Q: How does a small helical binder grip a surface where greasy aromatic rings lie among acidic side chains, spread over helices and loops? The target is an HTH tetR-type domain-containing protein from Bacillota.

Its sequence: MHKKINATTEKIYDAFAEVLLEKAYADVRIQDVLDKSGVARSTFYAHYKTKEELLKSICSTIFGHVFSHSLAEEKSHDFSKSSIFDYKHFITHIFYHLHDEKTLVHAILLSQSKDIFLNYLRGELAEFATACVENNFVTGKNLPKSLKVNSIIENFVLLVEYWDETSFADTPERLTDYFLIMNE

The starting 65-residue minibinder: METEAQRRKRFRTYYHLQFLYSKKRDKGASKEILEQLEEAMIKAYADPANTEKALEKLREIAAIQ

Here is the predicted structure of the unmutated complex.
Amino acid sequence: MHKKINATTEKIYDAFAEVLLEKAYADVRIQDVLDKSGVARSTFYAHYKTKEELLKSICSTIFGHVFSHSLAEEKSHDFSKSSIFDYKHFITHIFYHLHDEKTLVHAILLSQSKDIFLNYLRGELAEFATACVENNFVTGKNLPKSLKVNSIIENFVLLVEYWDETSFADTPERLTDYFLIMNE
Amino acid sequence: METEAQRRKRFRTYYHLQFLYSKKRDKGASKEILEQLEEAMIKAYADPANTEKALEKLREIAAIQ
Repeated sequence: MHKKINATTEKIYDAFAEVLLEKAYADVRIQDVLDKSGVARSTFYAHYKTKEELLKSICSTIFGHVFSHSLAEEKSHDFSKSSIFDYKHFITHIFYHLHDEKTLVHAILLSQSKDIFLNYLRGELAEFATACVENNFVTGKNLPKSLKVNSIIENFVLLVEYWDETSFADTPERLTDYFLIMNE
Repeated sequence: METEAQRRKRFRTYYHLQFLYSKKRDKGASKEILEQLEEAMIKAYADPANTEKALEKLREIAAIQ
């Protein structure tokens, strides 16, 4: 779990992942998460009113960290070797962060909460995919702009699902190569 | 403090700088140019107050042949 979150939130997230490995998302109750986490009911409800709010919080943490964390952590690091200053290495960096959270990602993608998670990812990719189209680095197809943008987003989503289905066997670099090929 | 519109503009600026970096590197741009782009990306990412200066740098370097 990310070191930016407090210990209580980390316990809740870990418990949620464990519950999702045991039962379908539709059957998950807040009590299941409380039992696994050991967090007091009042503490949980101070943060989340529903399991859907919890799931959105997890998505926000994962994707906020993935898209914003890399540069914040890089402030104090040697940027002369930076792999995140060009778009290809940035794509690879995204895949590395997803890999670091692969147990939680797998639990979510296996569950009926998959579409909520993937829709969050689509939202986070929107500005990047738009920049891809505006710069012609990923696609040169003669299509309406919005269709190009959506095809880039859906190719990324497809790769995340593929990666999970193959137990994250490929490296982030290999996934990046697939992404670039798919958008040629 | 940062609105969603401001966040979107900040990240869009950062992504355009990434693509310009790749383009300039592939065309053999000097280390100085690439370092200016790296600095602009760090600034754009760090604080929404830097977005306008980062956009100015983007436009300046994009105009270099």

A: It must cover the rings without stranding the charges. Every structure and binding outcome here is computed, not measured. The binder residues discussed are numbered below 50, the target's from 65 up.

Q: In round one, what would you expect from Y45M?

A: Much weaker binding, likely. Y45, on binder helix 2, rests against target L71, and with methionine no reliable complex emerges. That contact alone hardly explains so large a drop.

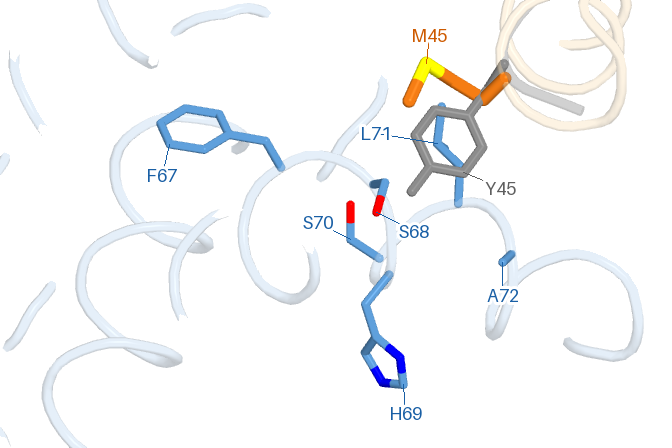
Y45M overlaid on the earlier pose near target L71, with the old side chain gray, the new orange and target residues blue. In every panel, a dashed line is a polar contact in that particular model; a bond that most other predictions lack is treated as absent in the text.

Q: I only want swaps that improve binding. Does Y15E qualify?

A: It doesn't; predicted binding falls sharply. Y15, on helix 1, lies against target F90, E127 and F128. The variant finds no convincing placement, plausibly because an acid suits neither the rings nor E127.

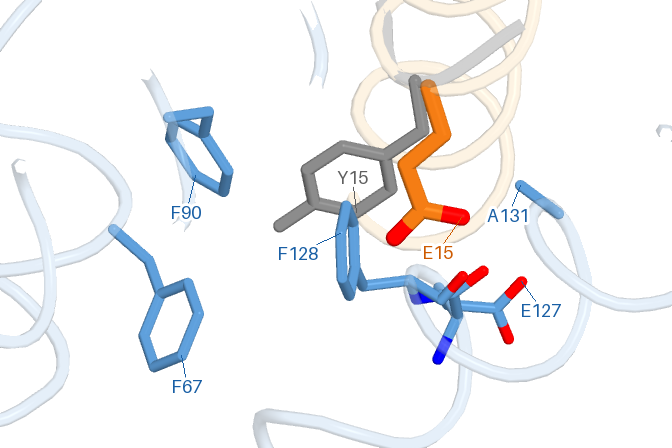
Y15E overlaid on the earlier pose near target F90, E127 and F128.

Q: What is the expected affinity change for H16D with M41Q?

A: An increase. On helix 1, D16 keeps histidine's hydrogen bond to target N135 but gives up A131 and E134, which binder R12 now covers. On helix 2, Q41 still touches target F85 and adds a hydrogen bond to its backbone. Either swap could be responsible, and both enter the incumbent, our best design so far.

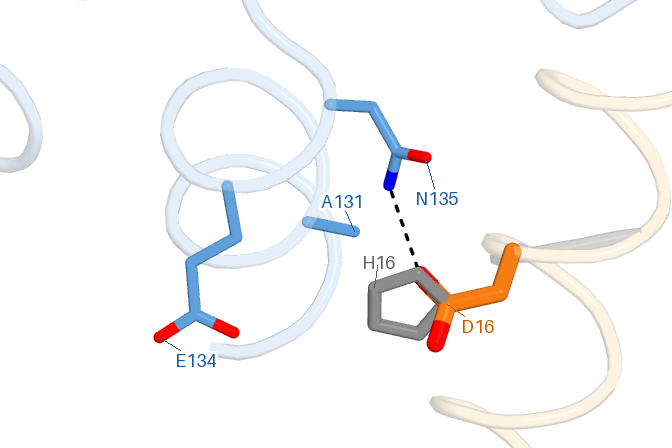
H16D beside target A131, E134 and N135.

Q: Is Q18Y worse at binding than the incumbent?

A: Yes, it is predicted worse. Q18, on helix 1, meets target D86 and Y87. Tyrosine adds F85 and F90, but binder S22 and Y45 lose hydrogen bonds, suggesting that its bulk disturbs the fit.

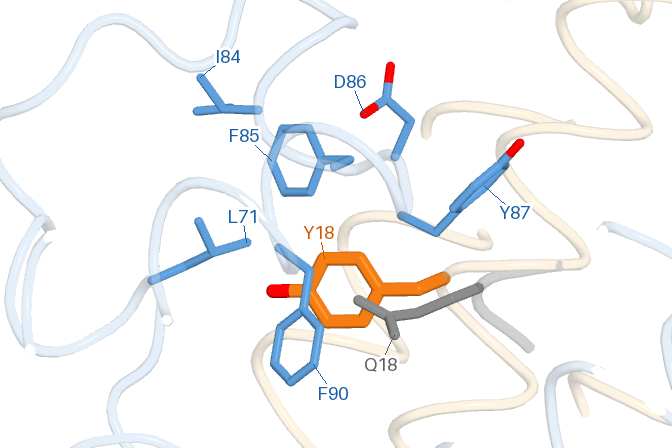
Q18Y among target F85, D86, Y87 and F90.

Q: In what direction, if any, would R7D with F11V move binding?

A: Predicted binding stays put. On helix 1, R7 only grazes target F67, and D7 has no lasting partner. F11 leans on F67, whereas valine just brushes it and E127. The pair seems tolerated but isn't kept.

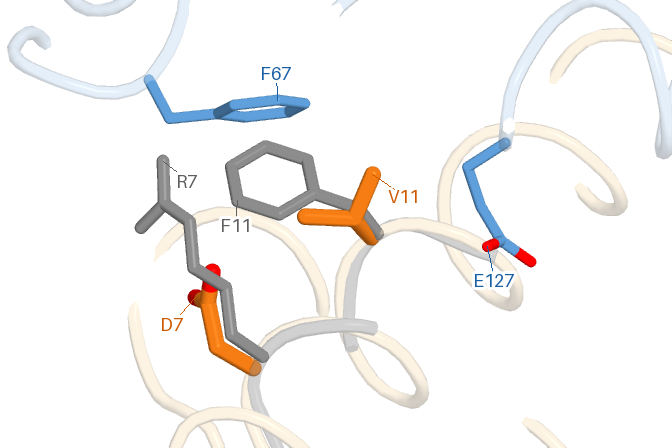
R7D and F11V near target F67 and E127.

Q: What would you expect from Y21V?

A: Weaker binding, likely. Y21, on helix 1, hydrogen-bonds to target S83 and lies against F85. Valine touches I84 instead, and probably lacks the reach to replace the ring and hydroxyl.

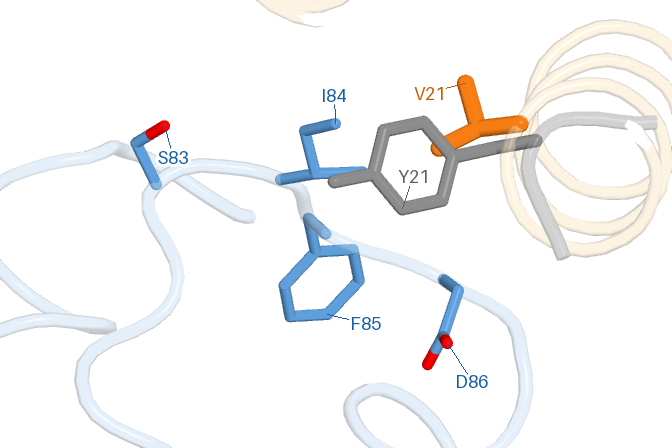
Y21V beside target S83, I84 and F85.

Q: Does Y14D qualify as an improvement?

A: It doesn't; modelled binding drops steeply. Y14, on helix 1, rests on target L71, which aspartate scarcely reaches, and binder Y45 loses hold of target V66. A short, charged group seems ill suited to this greasy patch.

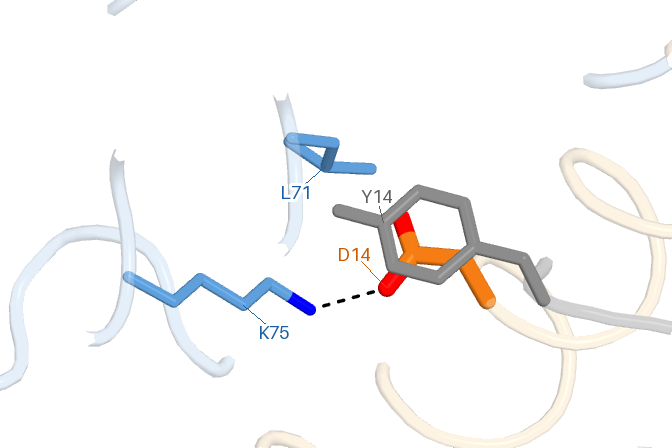
Y14D near target L71 and K75.

Q: What affinity change is expected for Q18S with F19V?

A: A large decrease. Q18 meets target D86 and Y87, while its helix neighbour F19 nestles among Y87, F128, A131, C132, N135 and F137. Shrinking both leaves no dependable docking, perhaps through lost packing, though neither swap can be blamed alone.

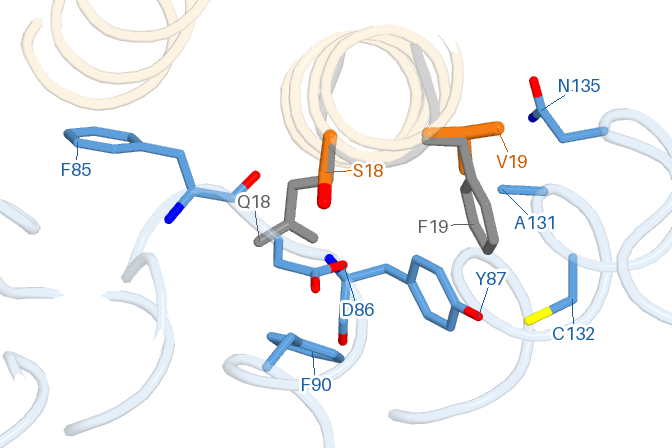
Q18S and F19V overlaid on the earlier pose near target D86, Y87 and C132.

Q: Is Q18L worse than the incumbent?

A: No, it's predicted better, and it is carried forward. Leucine keeps target D86 and Y87 and adds F90. Binder R12 regains a salt bridge to target E127, although S22 loses its hydrogen bond to D86. Tyrosine also reaches F90, so leucine's advantage may be nonpolar contact with less bulk.

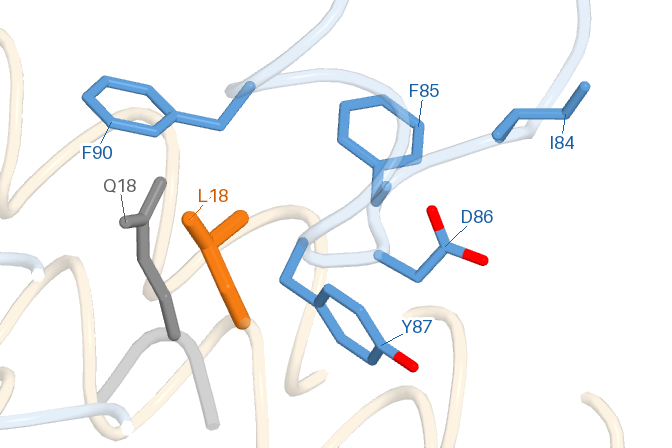
Q18L among target D86, Y87 and F90.

Q: Which way would Y14A with F19L move binding?

A: Far downward, in the prediction. Y14 now sits against target F90, and F19 fills the hollow between Y87 and F128. Without these binder rings, no trustworthy arrangement appears. Lost packing is the likely cause, but their shares can't be separated.

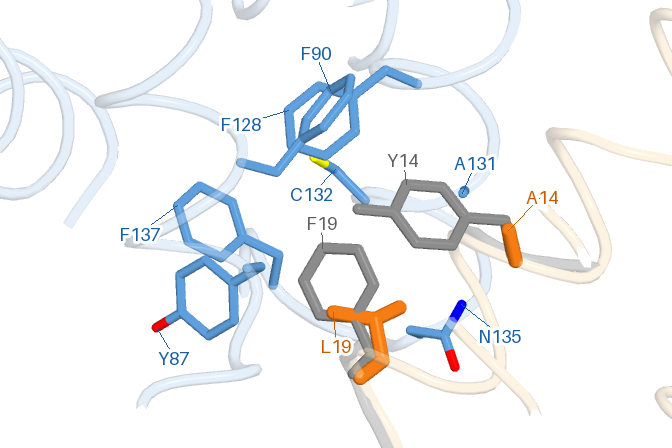
Y14A and F19L overlaid on the earlier pose near target Y87, F90 and F128.

Q: What would you expect from R10T?

A: Much weaker binding, probably. R10, on helix 1, hydrogen-bonds to the backbone of target S68, while threonine makes no lasting contact. Binder R7 and R12 also lose polar links, so arginine's reach may steady this end of the helix.

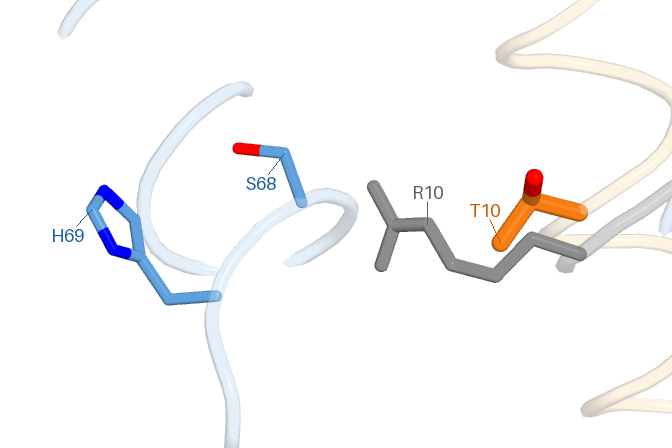
R10T near target S68 and H69.

Q: Does F19Y make the cut?

A: It doesn't; predicted binding goes down. Tyrosine keeps most of the phenylalanine's neighbours and hydrogen-bonds to the backbone of target F128, but binder R7 loses its bond to F67 and R12 leaves E127. Accommodating the hydroxyl may nudge the helix.

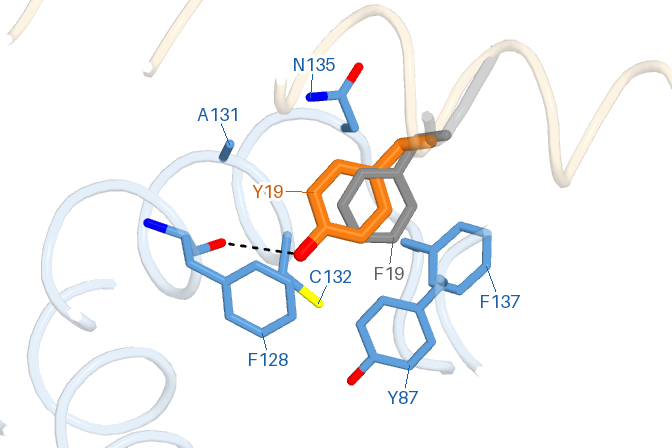
F19Y among target Y87, F128, C132 and F137.

Q: What is the expected affinity change for Y15F?

A: A decrease. The ring still meets target F90, E127 and F128, trading A131 for F67, while contacts made by binder R7, F11 and R12 slip. The hydroxyl may help position the ring, though no hydrogen bond from it to the target explains this.

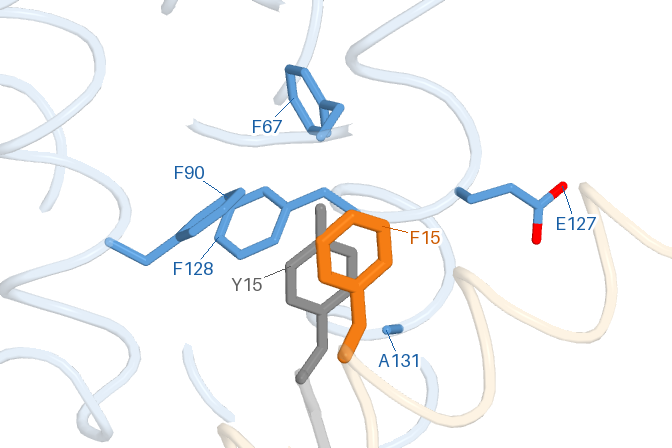
Y15F among target F67, F90, E127 and F128.

Q: Is R12N worse than the incumbent?

A: Yes, it is computed to be worse. R12, on helix 1, lies across target A131 and forms salt bridges with E127 and E134. Asparagine only skims E127, and the binder shifts, leaving its D16 close to the like charge of E134. This acidic stretch appears to favor a long, positive side chain.

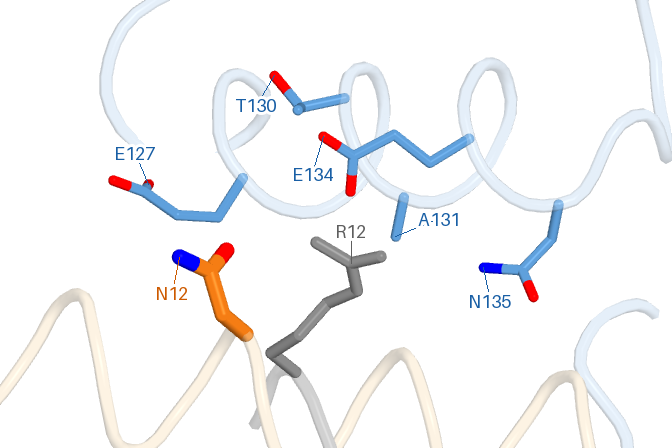
R12N near target E127, A131 and E134.

Q: In what direction would F11M move binding?

A: Upward, by prediction, so it joins the incumbent. Methionine touches target F67 and S68 as phenylalanine does, while binder R10 and Y45 gain hydrogen bonds to S68. A flexible chain may let this target loop settle closer.

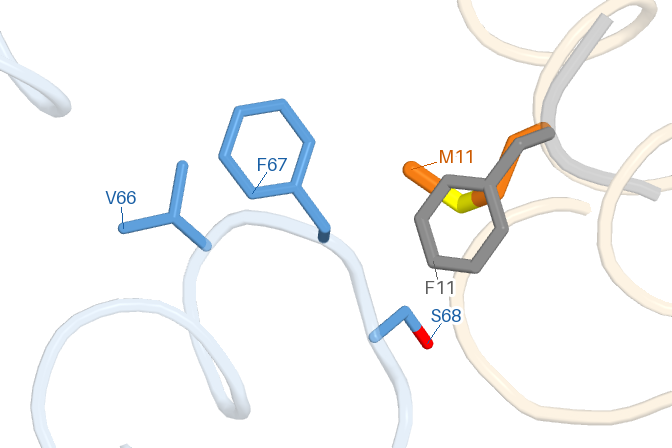
F11M beside target F67 and S68.

Q: What would you expect from S22V?

A: Expect roughly unchanged binding. S22, on helix 1, touches target Y87. Valine adds D86 without evident benefit, perhaps because a methyl offers an acid little. Serine stays.

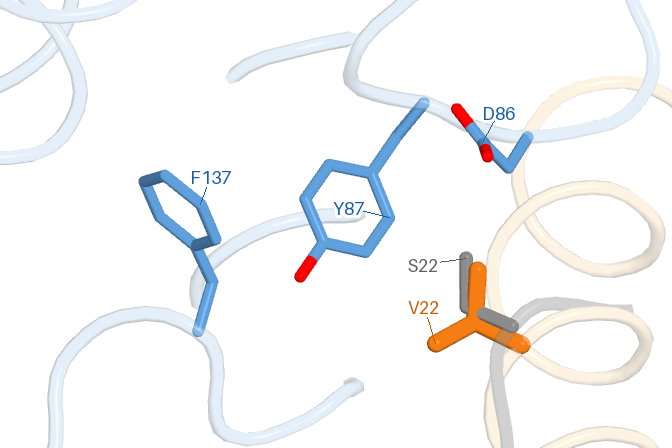
S22V near target D86 and Y87.

Q: Does Y45L qualify as an improvement?

A: It doesn't; predicted binding is flat, so tyrosine stays. Y45 now hydrogen-bonds to target H65's backbone and, through its own backbone, to S68, and it touches F79. Leucine merely brushes H69. The contacts don't explain why this loss is tolerated when Y45M, in the starting design, is not.

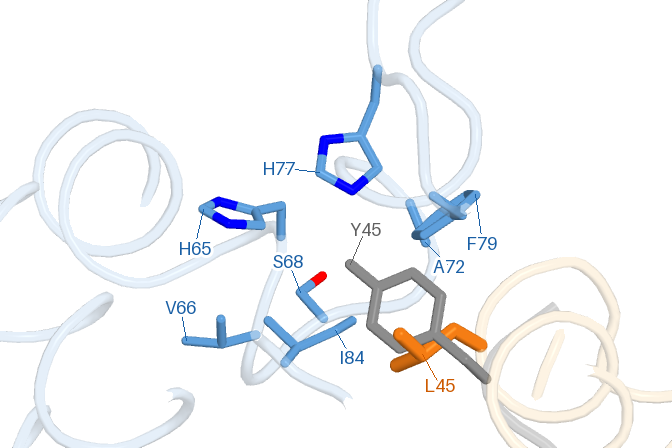
Y45L near target H65, S68 and F79.

Q: Which design comes out best overall?

A: The one carrying F11M, H16D, Q18L and M41Q, predicted to bind far better than the start, with a confidently modelled interface.

Its sequence: METEAQRRKRMRTYYDLLFLYSKKRDKGASKEILEQLEEAQIKAYADPANTEKALEKLREIAAIQ

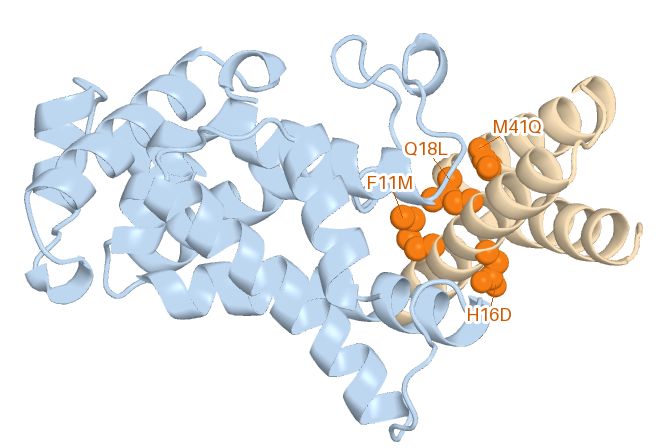
The final complex, with the target pale blue, the binder pale orange and side chains changed from the start as orange spheres.

Q: So what does this target want from a binder?

A: The predictions favor a largely nonpolar face on helix 1: Y14 and Y15 against target F90, a medium-sized L18 beside Y87 and F90, and a plain phenyl ring at 19 between Y87 and F128. They favor long, positive side chains nearby, R10 for the target's S68 backbone and R12 for its acidic helix, with flexible M11 between them. Binder Y21 covers target F85, while D16 and Q41, supported only as a pair, supply hydrogen bonds.

Binder positions 7 and 22 look more forgiving, and 45 gives mixed answers. The predictions disfavor acids at 14 or 15, shorter side chains at 10, 12 or 21, tyrosine at 18 or 19, removing the hydroxyl at 15, and shrinking 19 together with 14 or 18.